How does an antibody hold a surface that is mostly loop, where acidic side chains and backbone groups lie among prolines and aromatic rings? Polar groups need partners to replace the water they lose, while rings need nonpolar cover. This site on an ASCH domain-containing protein from Alphaproteobacteria poses both problems to an antibody Fv.

Target sequence: MTVPPAATPCRALSIKQPWAHHIVCGRKDVENRSWNTAYRGTLLVHAARSTAEDPDLIRRLDLPLGGIVGAVDVVECVTDHPSPWFFGPIGWVLANPRPLPFTLCRGRLGLFTPDLTARQWETIAVALTAGAGAS

Starting Fv: VH: EVKLEESGAELVRPGASVTLSCAASGYIFTFYAIHWVKQPPVGGLEWIGTLMPFKNKTAYNQNFKGRATLTADKSSSTAYMELRSLTSEDSAVYYCTRFYFTNKRYGRVWVFGYWGQGTSVTVSS VL: DIQMTQSPSSLSASLGGKVTITCQSSQDLKKYVGWYQHKPGKGPRLLIHYASTLGPDIPSRFSGSGSGRDYSFSISNLEPEDTATYYCLQARSKLFTFGAGTKLELK

Folding the sequences together gives this model.
Amino acid sequence: MTVPPAATPCRALSIKQPWAHHIVCGRKDVENRSWNTAYRGTLLVHAARSTAEDPDLIRRLDLPLGGIVGAVDVVECVTDHPSPWFFGPIGWVLANPRPLPFTLCRGRLGLFTPDLTARQWETIAVALTAGAGAS
Amino acid sequence: EVKLEESGAELVRPGASVTLSCAASGYIFTFYAIHWVKQPPVGGLEWIGTLMPFKNKTAYNQNFKGRATLTADKSSSTAYMELRSLTSEDSAVYYCTRFYFTNKRYGRVWVFGYWGQGTSVTVSS
Amino acid sequence: DIQMTQSPSSLSASLGGKVTITCQSSQDLKKYVGWYQHKPGKGPRLLIHYASTLGPDIPSRFSGSGSGRDYSFSISNLEPEDTATYYCLQARSKLFTFGAGTKLELK
Repeated sequence: MTVPPAATPCRALSIKQPWAHHIVCGRKDVENRSWNTAYRGTLLVHAARSTAEDPDLIRRLDLPLGGIVGAVDVVECVTDHPSPWFFGPIGWVLANPRPLPFTLCRGRLGLFTPDLTARQWETIAVALTAGAGAS
Repeated sequence: EVKLEESGAELVRPGASVTLSCAASGYIFTFYAIHWVKQPPVGGLEWIGTLMPFKNKTAYNQNFKGRATLTADKSSSTAYMELRSLTSEDSAVYYCTRFYFTNKRYGRVWVFGYWGQGTSVTVSS
Repeated sequence: DIQMTQSPSSLSASLGGKVTITCQSSQDLKKYVGWYQHKPGKGPRLLIHYASTLGPDIPSRFSGSGSGRDYSFSISNLEPEDTATYYCLQARSKLFTFGAGTKLELK
């Protein structure tokens, strides 16, 4: 298996649970940030290690922490959106949510390229291409 | 099955306040917003406001700002709307509603797809 | 706020016939338009979303079309149960706006 050449610079965003779970399952379609981005297309969803947002739900659902949990597509950035998940000031509009195999990795502030092994990248790349036949 | 059960009819005097309730079942209450819509006896539907229960985040129609307050009790999965300083113009049926949406690869469309049965409020001297 | 102008305000039509209702908005809605049926004593019922997509379990005799600021909704093969008030809704902005409604009566 080889890393897909056109998708090699897949960026990630670190998101606290349970919001990462809501994004990957398709319930949460807007990620709120104080900053805009020109980044579009595949975004890896990294679940942050913090449980502070809702420790009881995180434990009850056994939500994964500290790694990549899925992917979405960044479609646009907006300052107004009908989603009840939009709070502003900038909403990143997300589409095409899909789970990925959990891949432990360190998160970073902002958009980042995950520091993964070749094997980990291969697993992600296979999962991203297989999703086209599974949906 | 998603179900929104609203409180019973209210008869109130002008100047008073009323609190309407909307008990939700069939889904995880904190995962979805509750919206409120007014149907007056004459005229059309009017959106009042939106509450996201997890953070108590709200948005209001300007016509109701300052007179309507949306709250929720997460432990009972119940949303509330308080209307204050009632006049005869507030006599109406009030609905709670939740979005329905589909997960399409082209994105999501937000629509009011699940509705309560409505609560009649009559304001009279 | 986005303004919605719905017409006509009322309609009378025959069983088995067809009606068309329109909504114009003050801004481009990018197809974020829904159509609702409302009967007395019941909550509103979603018929159409995204201008033209049928809601769940909605018969194909209901249809919608349009783009930009101009949208249409039609009912064909009218049945007695279609007596109701119909509303468009813009869902382009968080400050949602309904049209004024169209009361449909069957002869």

Every structure and effect here is computed, with each verdict resting on a modelled interface instead of an experiment. Binder residues carry H: for the heavy chain or L: for the light, target residues have no prefix, and numbering runs sequentially along each chain. Each candidate is made from and compared with the parent, the best design so far.

Candidate 1 is H:F101Q/H:N103Y/H:R108V, all in CDR-H3, and its predicted effect is neutral. H:Val108 still touches Asp29 but gives up arginine's salt bridge there and its hydrogen bond to the Gly26 backbone. H:Gln101 bonds to the Gly26 and Arg27 backbone, which may compensate, while H:Tyr103 only grazes the target. The parent stays.

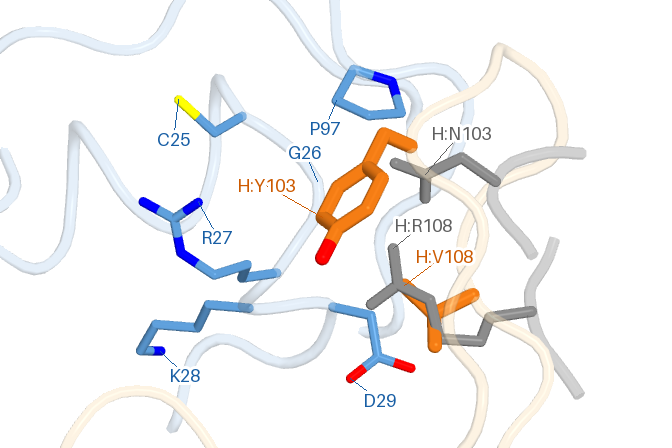
H:R108V and H:N103Y near Gly26, Arg27 and Asp29, with old side chains gray, new ones orange and target residues blue. Only one of the repeated predictions is pictured each time, with dashes for its possible hydrogen bonds; a bond that most other predictions lack is treated as absent in the text.

Candidate 2, H:G107A/H:R108F/L:S93E, has a negative predicted effect. No reliable pose emerges, so explanations are tentative. Phenylalanine cannot keep the salt bridge to Asp29, and glutamate in CDR-L3 may repel Asp80, the hydrogen-bond partner of L:Ser93.

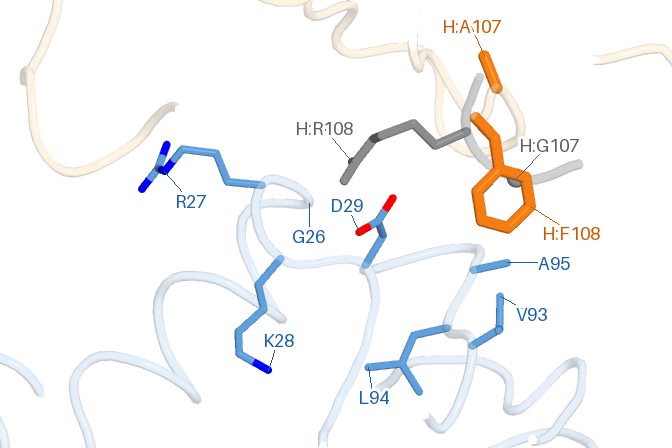
H:R108F and H:G107A, with Gly26, Asp29 and Ala95.

For candidate 3, H:Y106R/H:W110Y in CDR-H3, the predicted effect is strongly positive. H:Trp110 bonds to Asp29 and lies against Ser83, Pro84 and Trp85, whereas the smaller tyrosine bonds to His81 and rests on Pro82. The binder shifts, bringing H:Met52 onto Pro84 and H:Phe54 onto His22 and Trp85, while H:Tyr32 and H:Phe101 leave Arg27. Position H:106 has no lasting contact before or after, so the tyrosine seems the likelier cause, though it is not tested alone. Both substitutions pass into the new parent.

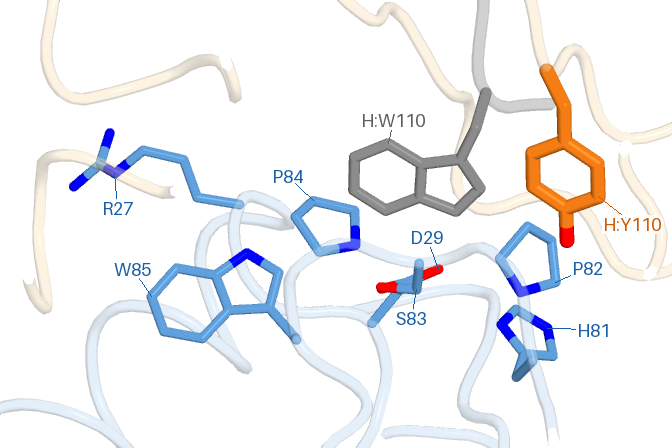
H:W110Y among Asp29, His81, Pro82 and Trp85.

Candidate 4 carries H:R108W/L:S93Q/L:K94I, with a strongly negative predicted effect. The binder cannot be placed with confidence. In the parent, H:Arg108 pairs with Asp29, L:Ser93 bonds to Asp80, and L:Lys94 bonds to the backbone of Ser83 and Phe86. Trading both cations for hydrophobic groups plausibly breaks this network.

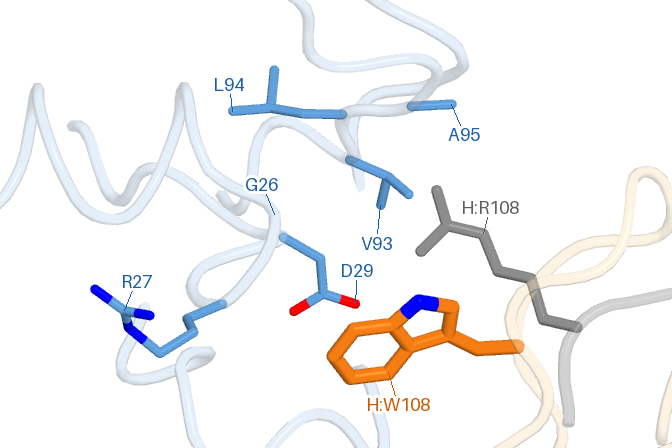
H:R108W laid onto the parent's pose, near Gly26, Asp29 and the target's Leu94.

With L:S93F/L:F96Y in CDR-L3, candidate 5 shows a large negative predicted effect. L:Phe93 leans on Asp80 without serine's hydrogen bond, probably a poor exchange beside a carboxylate. L:Tyr96 adds a bond to the Pro82 backbone, but the pose moves and H:Phe101 loses Asp29 and Pro84.

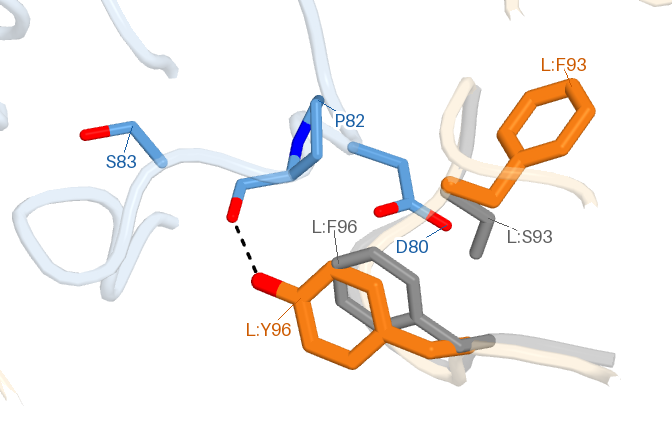
L:S93F and L:F96Y beside Asp80, Pro82 and Ser83.

Candidate 6 is H:K55R/H:R108K, and the predicted effect is negative. H:Arg55 in CDR-H2 lies against Trp19 as lysine does, and H:Lys108 retains the Asp29 salt bridge and the bond to the backbone of the target's Leu94. The contacts do not explain the decline.

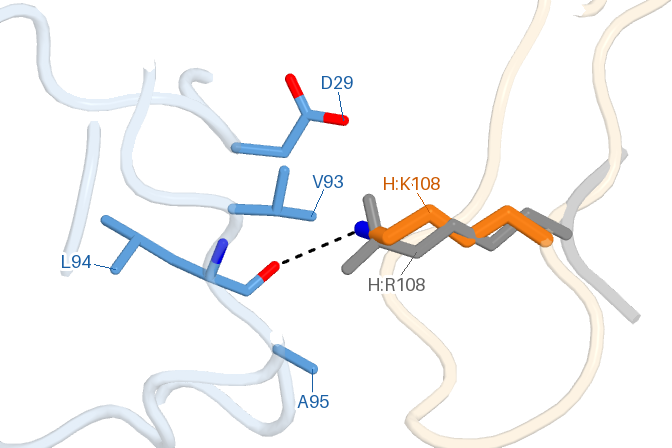
H:R108K with the target's Asp29, Leu94 and Ala95.

In candidate 7, H:F54R/H:F101L, the predicted effect is strongly negative. H:Phe54 in CDR-H2 spans Trp19, His22 and Trp85, but arginine keeps only Trp19. H:Leu101 gives up phenylalanine's contacts with Asp29, Pro84 and Trp85. Lost aromatic packing at either position could be responsible.

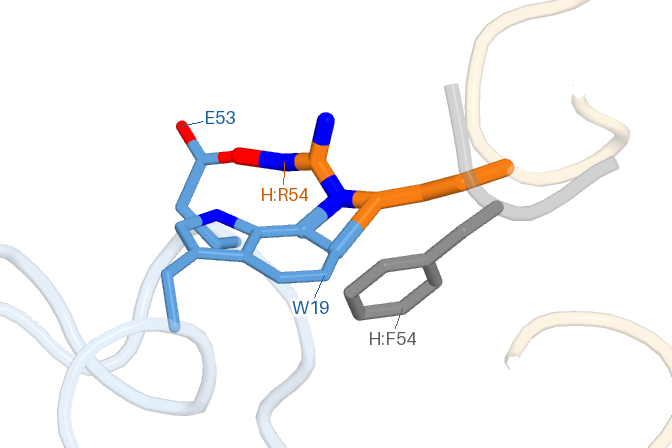
H:F54R near Trp19 and Glu53, with the parent laid onto the new pose.

Candidate 8 combines H:F31Y/L:F96R, for a positive predicted effect. H:Tyr31 in CDR-H1 stays against Arg27. L:Arg96 still covers Pro82 and now donates a hydrogen bond to its backbone, which phenylalanine cannot do. As the pose adjusts, H:Arg108 gains bonds to the Gly26 and Arg27 backbone, while H:Phe54 slips off His22 and Trp85. The added backbone bonding may outweigh the lost packing. This candidate becomes the parent.

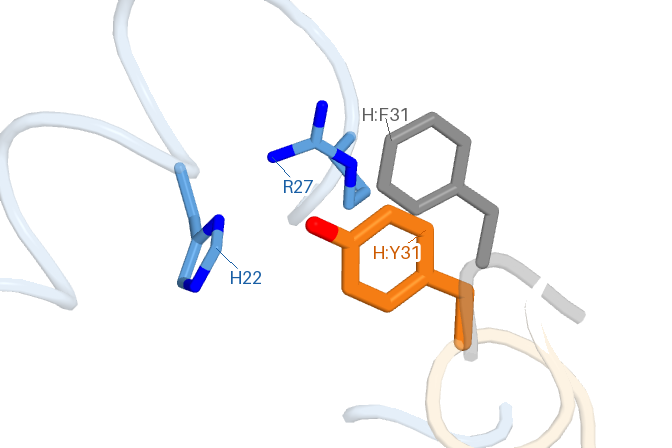
H:F31Y beside His22 and Arg27.

Candidate 9, H:Y31F/H:R108G, gives a strongly negative predicted effect. The restored H:Phe31 touches His22 as well as Arg27, but glycine has no side chain to reach Gly26, Arg27 or Asp29. The loss of arginine's contacts is the more visible explanation, although the missing hydroxyl at H:31 may contribute.

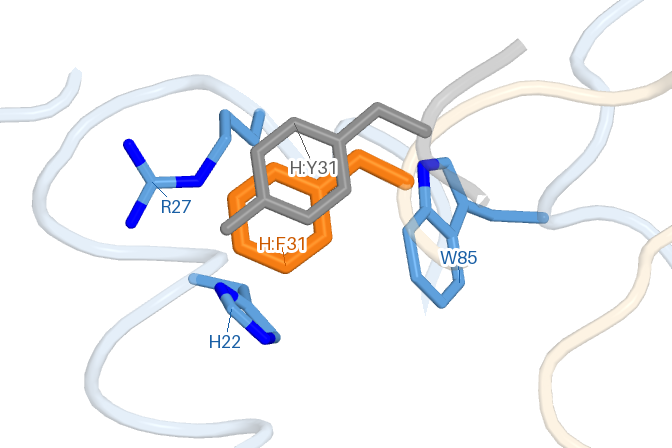
H:Y31F with His22, Arg27 and Trp85.

For candidate 10, H:Y31P/H:R108S/L:A91L, the predicted effect is negative. H:Pro31 meets His22, Arg27 and Trp85, and L:Leu91, like alanine, merely brushes Pro82. H:Ser108 bonds to Asp29 but drops arginine's backbone bonds. The shifted pose also breaks the bonds from H:Tyr110 to Ser83 and from L:Ser93 to Asp80, suggesting that new packing does not repay the polar losses.

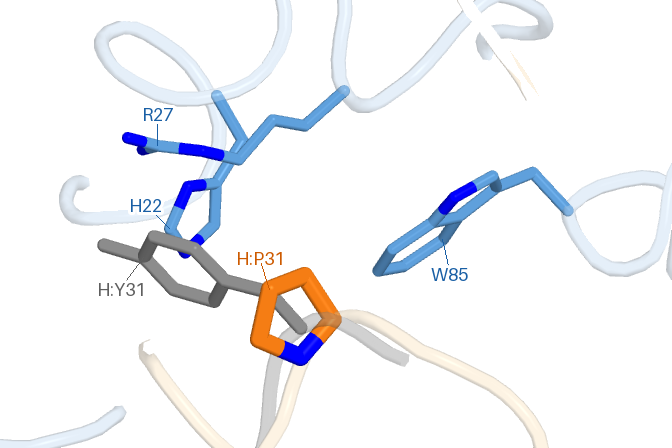
H:Y31P near His22, Arg27 and Trp85, with the parent laid onto the new pose.

Candidate 11 brings H:F54V/H:Y110K/L:R92G and a negative predicted effect. H:Val54 keeps Trp19, and L:92 is peripheral with either residue. H:Lys110 forms a salt bridge with Asp29 but loses tyrosine's Ser83 bond and Pro84 contact, while H:Arg108 lets go of Gly26, Arg27 and Asp29. Charge seems an incomplete replacement for the phenol ring.

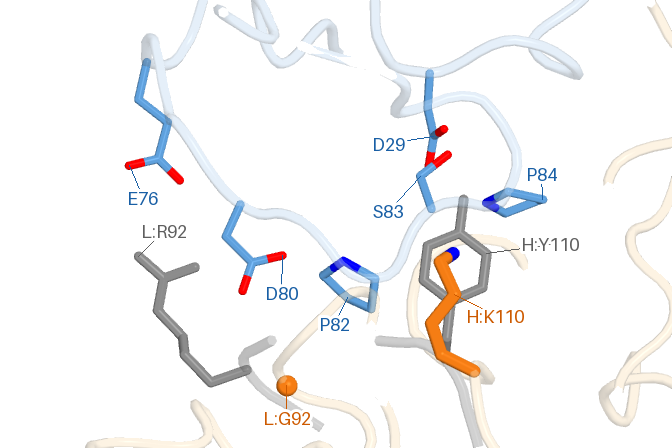
H:Y110K and L:R92G with Asp29, Asp80, Pro82 and Ser83.

Candidate 12 is H:Y31F/L:R96Y, and its predicted effect is negative by a wide margin. L:Tyr96 preserves both the packing and the backbone bond at Pro82, and H:Phe31 keeps Arg27 while adding His22. Nothing in these contacts accounts for the drop. The lost hydroxyl at H:31 or the lost charge at L:96 might matter.

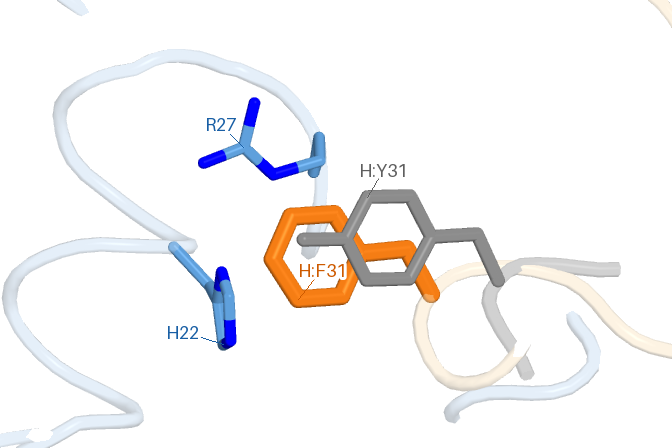
H:Y31F next to His22 and Arg27.

In candidate 13, H:F99L/H:Y110Q in CDR-H3, the predicted effect is strongly negative. Leucine maintains the contact of H:Phe99 with Pro84. Glutamine touches Pro82 and Ser83 but lacks tyrosine's bonds to Asp29 and Ser83, and H:Arg108 again loses its hold. The ring at H:110 may help position that arginine.

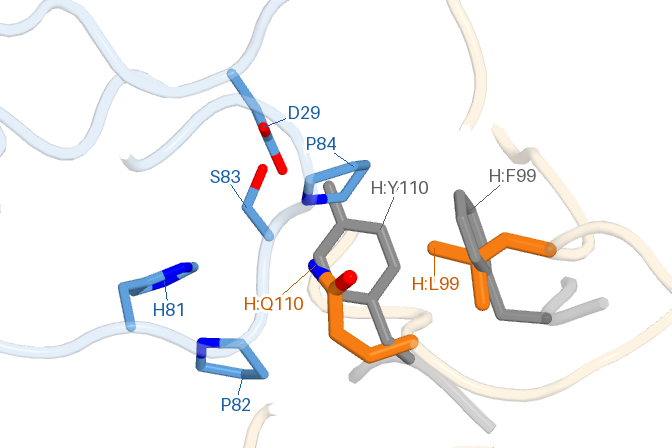
H:Y110Q and H:F99L with Asp29, Pro82, Ser83 and Pro84.

Candidate 14, H:Y110T/L:S93H, has a large negative predicted effect. Its pose is too uncertain to read. Threonine is probably too short to bridge Asp29 and Ser83 as tyrosine does, and histidine may not fit serine's place beside Asp80.

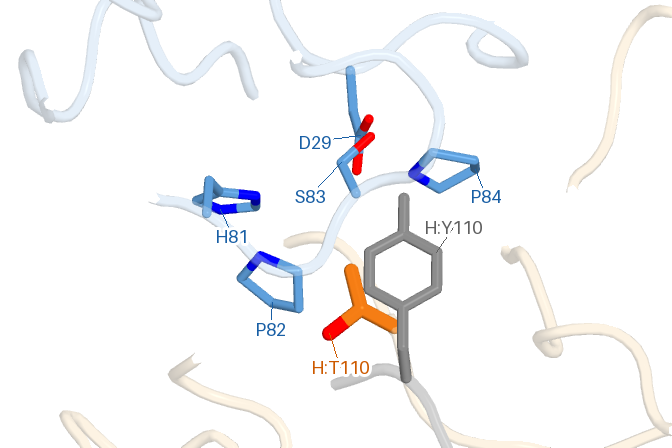
H:Y110T with Asp29, Pro82, Ser83 and Pro84.

With H:M52W/L:K94V, candidate 15 produces a strongly negative predicted effect. Flexible H:Met52 in CDR-H2 lies across Trp85 and Phe87, whereas the bulkier tryptophan meets Pro84 in an altered pose. L:Val94 loses lysine's bonds to Asp80, Ser83 and Phe86 and hardly reaches the loop. Either change could be costly.

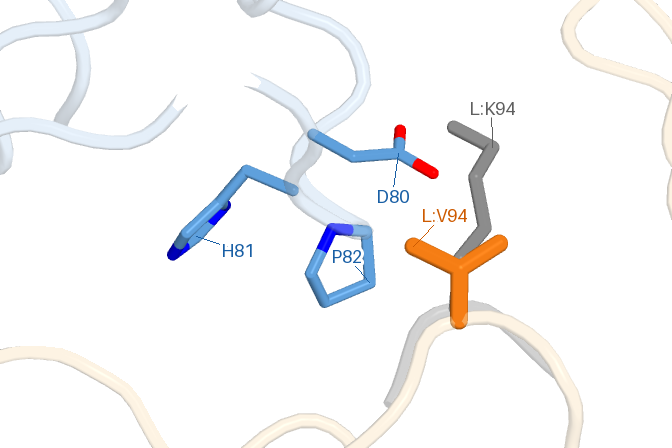
L:K94V near Asp80, His81 and Pro82, with the parent laid onto the new pose.

Candidate 16 carries H:Y110F/L:R96A, and the predicted effect is strongly negative. Neither new residue holds a stable contact, so their bonds to Asp29, Ser83 and the Pro82 backbone vanish. The binder moves and H:Arg108 disengages too. This suggests a role for the tyrosine hydroxyl, but its removal cannot be separated from the truncation at L:96.

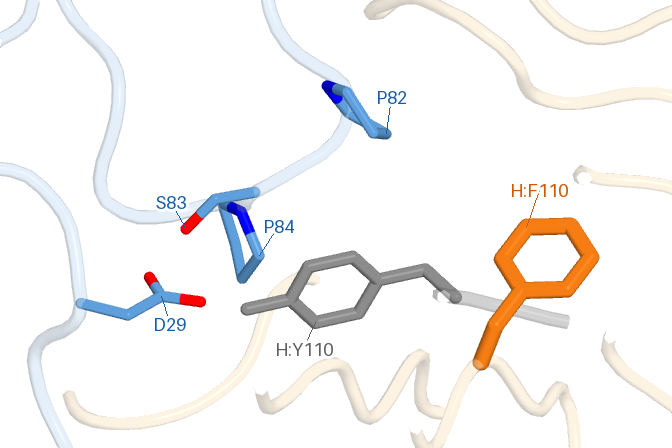
H:Y110F beside Asp29, Pro82, Ser83 and Pro84.

For candidate 17, H:F54Y/H:F101Y/H:F112L, the predicted effect is positive. H:Tyr54 keeps Trp19, regains His22 and Trp85, and adds a hydrogen bond to His22. In CDR-H3, H:Tyr101 only skims Gly26 and H:Leu112 has no persistent contact, and neither replaced phenylalanine holds the target. A ring with a polar tip at H:54 is the likeliest source of the gain, though indirect help from the others is possible. All three are kept.

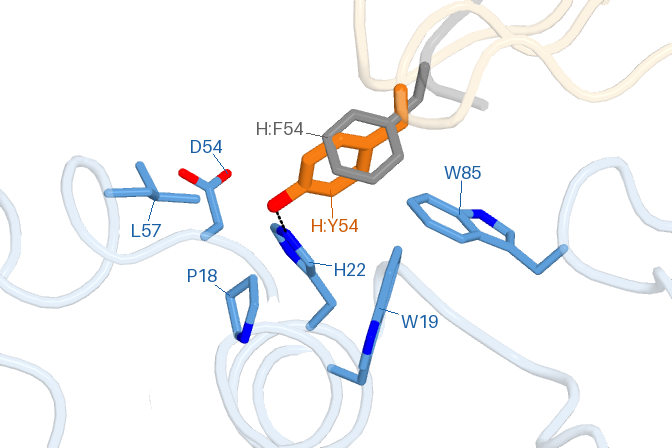
H:F54Y among Pro18, Trp19, His22 and Trp85.

Candidate 17 is the best design overall, with a confidently modelled interface and a strongly positive predicted effect relative to the start. It carries H:F31Y/H:F54Y/H:F101Y/H:Y106R/H:W110Y/H:F112L/L:F96R.

Final Fv: VH: EVKLEESGAELVRPGASVTLSCAASGYIFTYYAIHWVKQPPVGGLEWIGTLMPYKNKTAYNQNFKGRATLTADKSSSTAYMELRSLTSEDSAVYYCTRFYYTNKRRGRVYVLGYWGQGTSVTVSS VL: DIQMTQSPSSLSASLGGKVTITCQSSQDLKKYVGWYQHKPGKGPRLLIHYASTLGPDIPSRFSGSGSGRDYSFSISNLEPEDTATYYCLQARSKLRTFGAGTKLELK

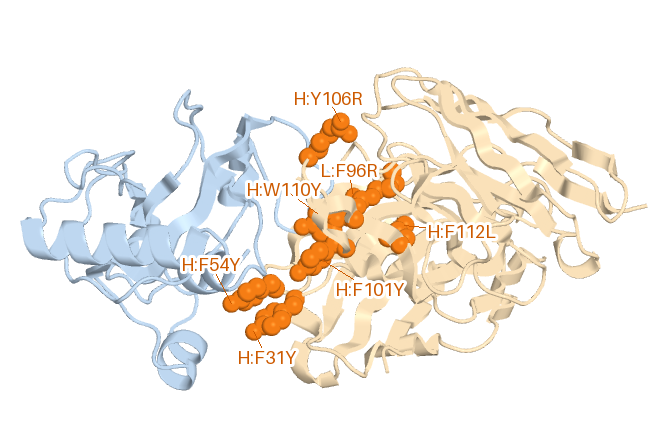
The final complex, with the target pale blue, the binder pale orange and side chains that differ from the start as orange spheres.

The predictions favor side chains that pack and hydrogen-bond at once, although every preference is inferred from grouped substitutions. Tyrosine suits H:110, where it links Asp29 to Ser83 over Pro82 and Pro84, and H:54, among Trp19, His22 and Trp85. Arginine at L:96, bonded to the Pro82 backbone, is favored together with tyrosine at H:31 against Arg27. H:Arg108 joins Asp29 to the Gly26 and Arg27 backbone; its replacement is tolerated only in candidate 1, where H:Gln101 supplies backbone bonds.

Around these, the favored designs keep small, polar L:Ser93 at Asp80, L:Lys94 on the Ser83 and Phe86 backbone, and H:Lys55 paired with Glu53. H:Met52, H:Lys57 and H:Phe99 between them cover Pro84, Trp85 and Phe87. The predictions disfavor candidates that put bulky or acidic groups at L:93, hydrophobic ones at L:94 or tyrosine at L:96, as well as those that remove the ring at H:54 or replace H:Tyr110 with lysine, glutamine, threonine or phenylalanine.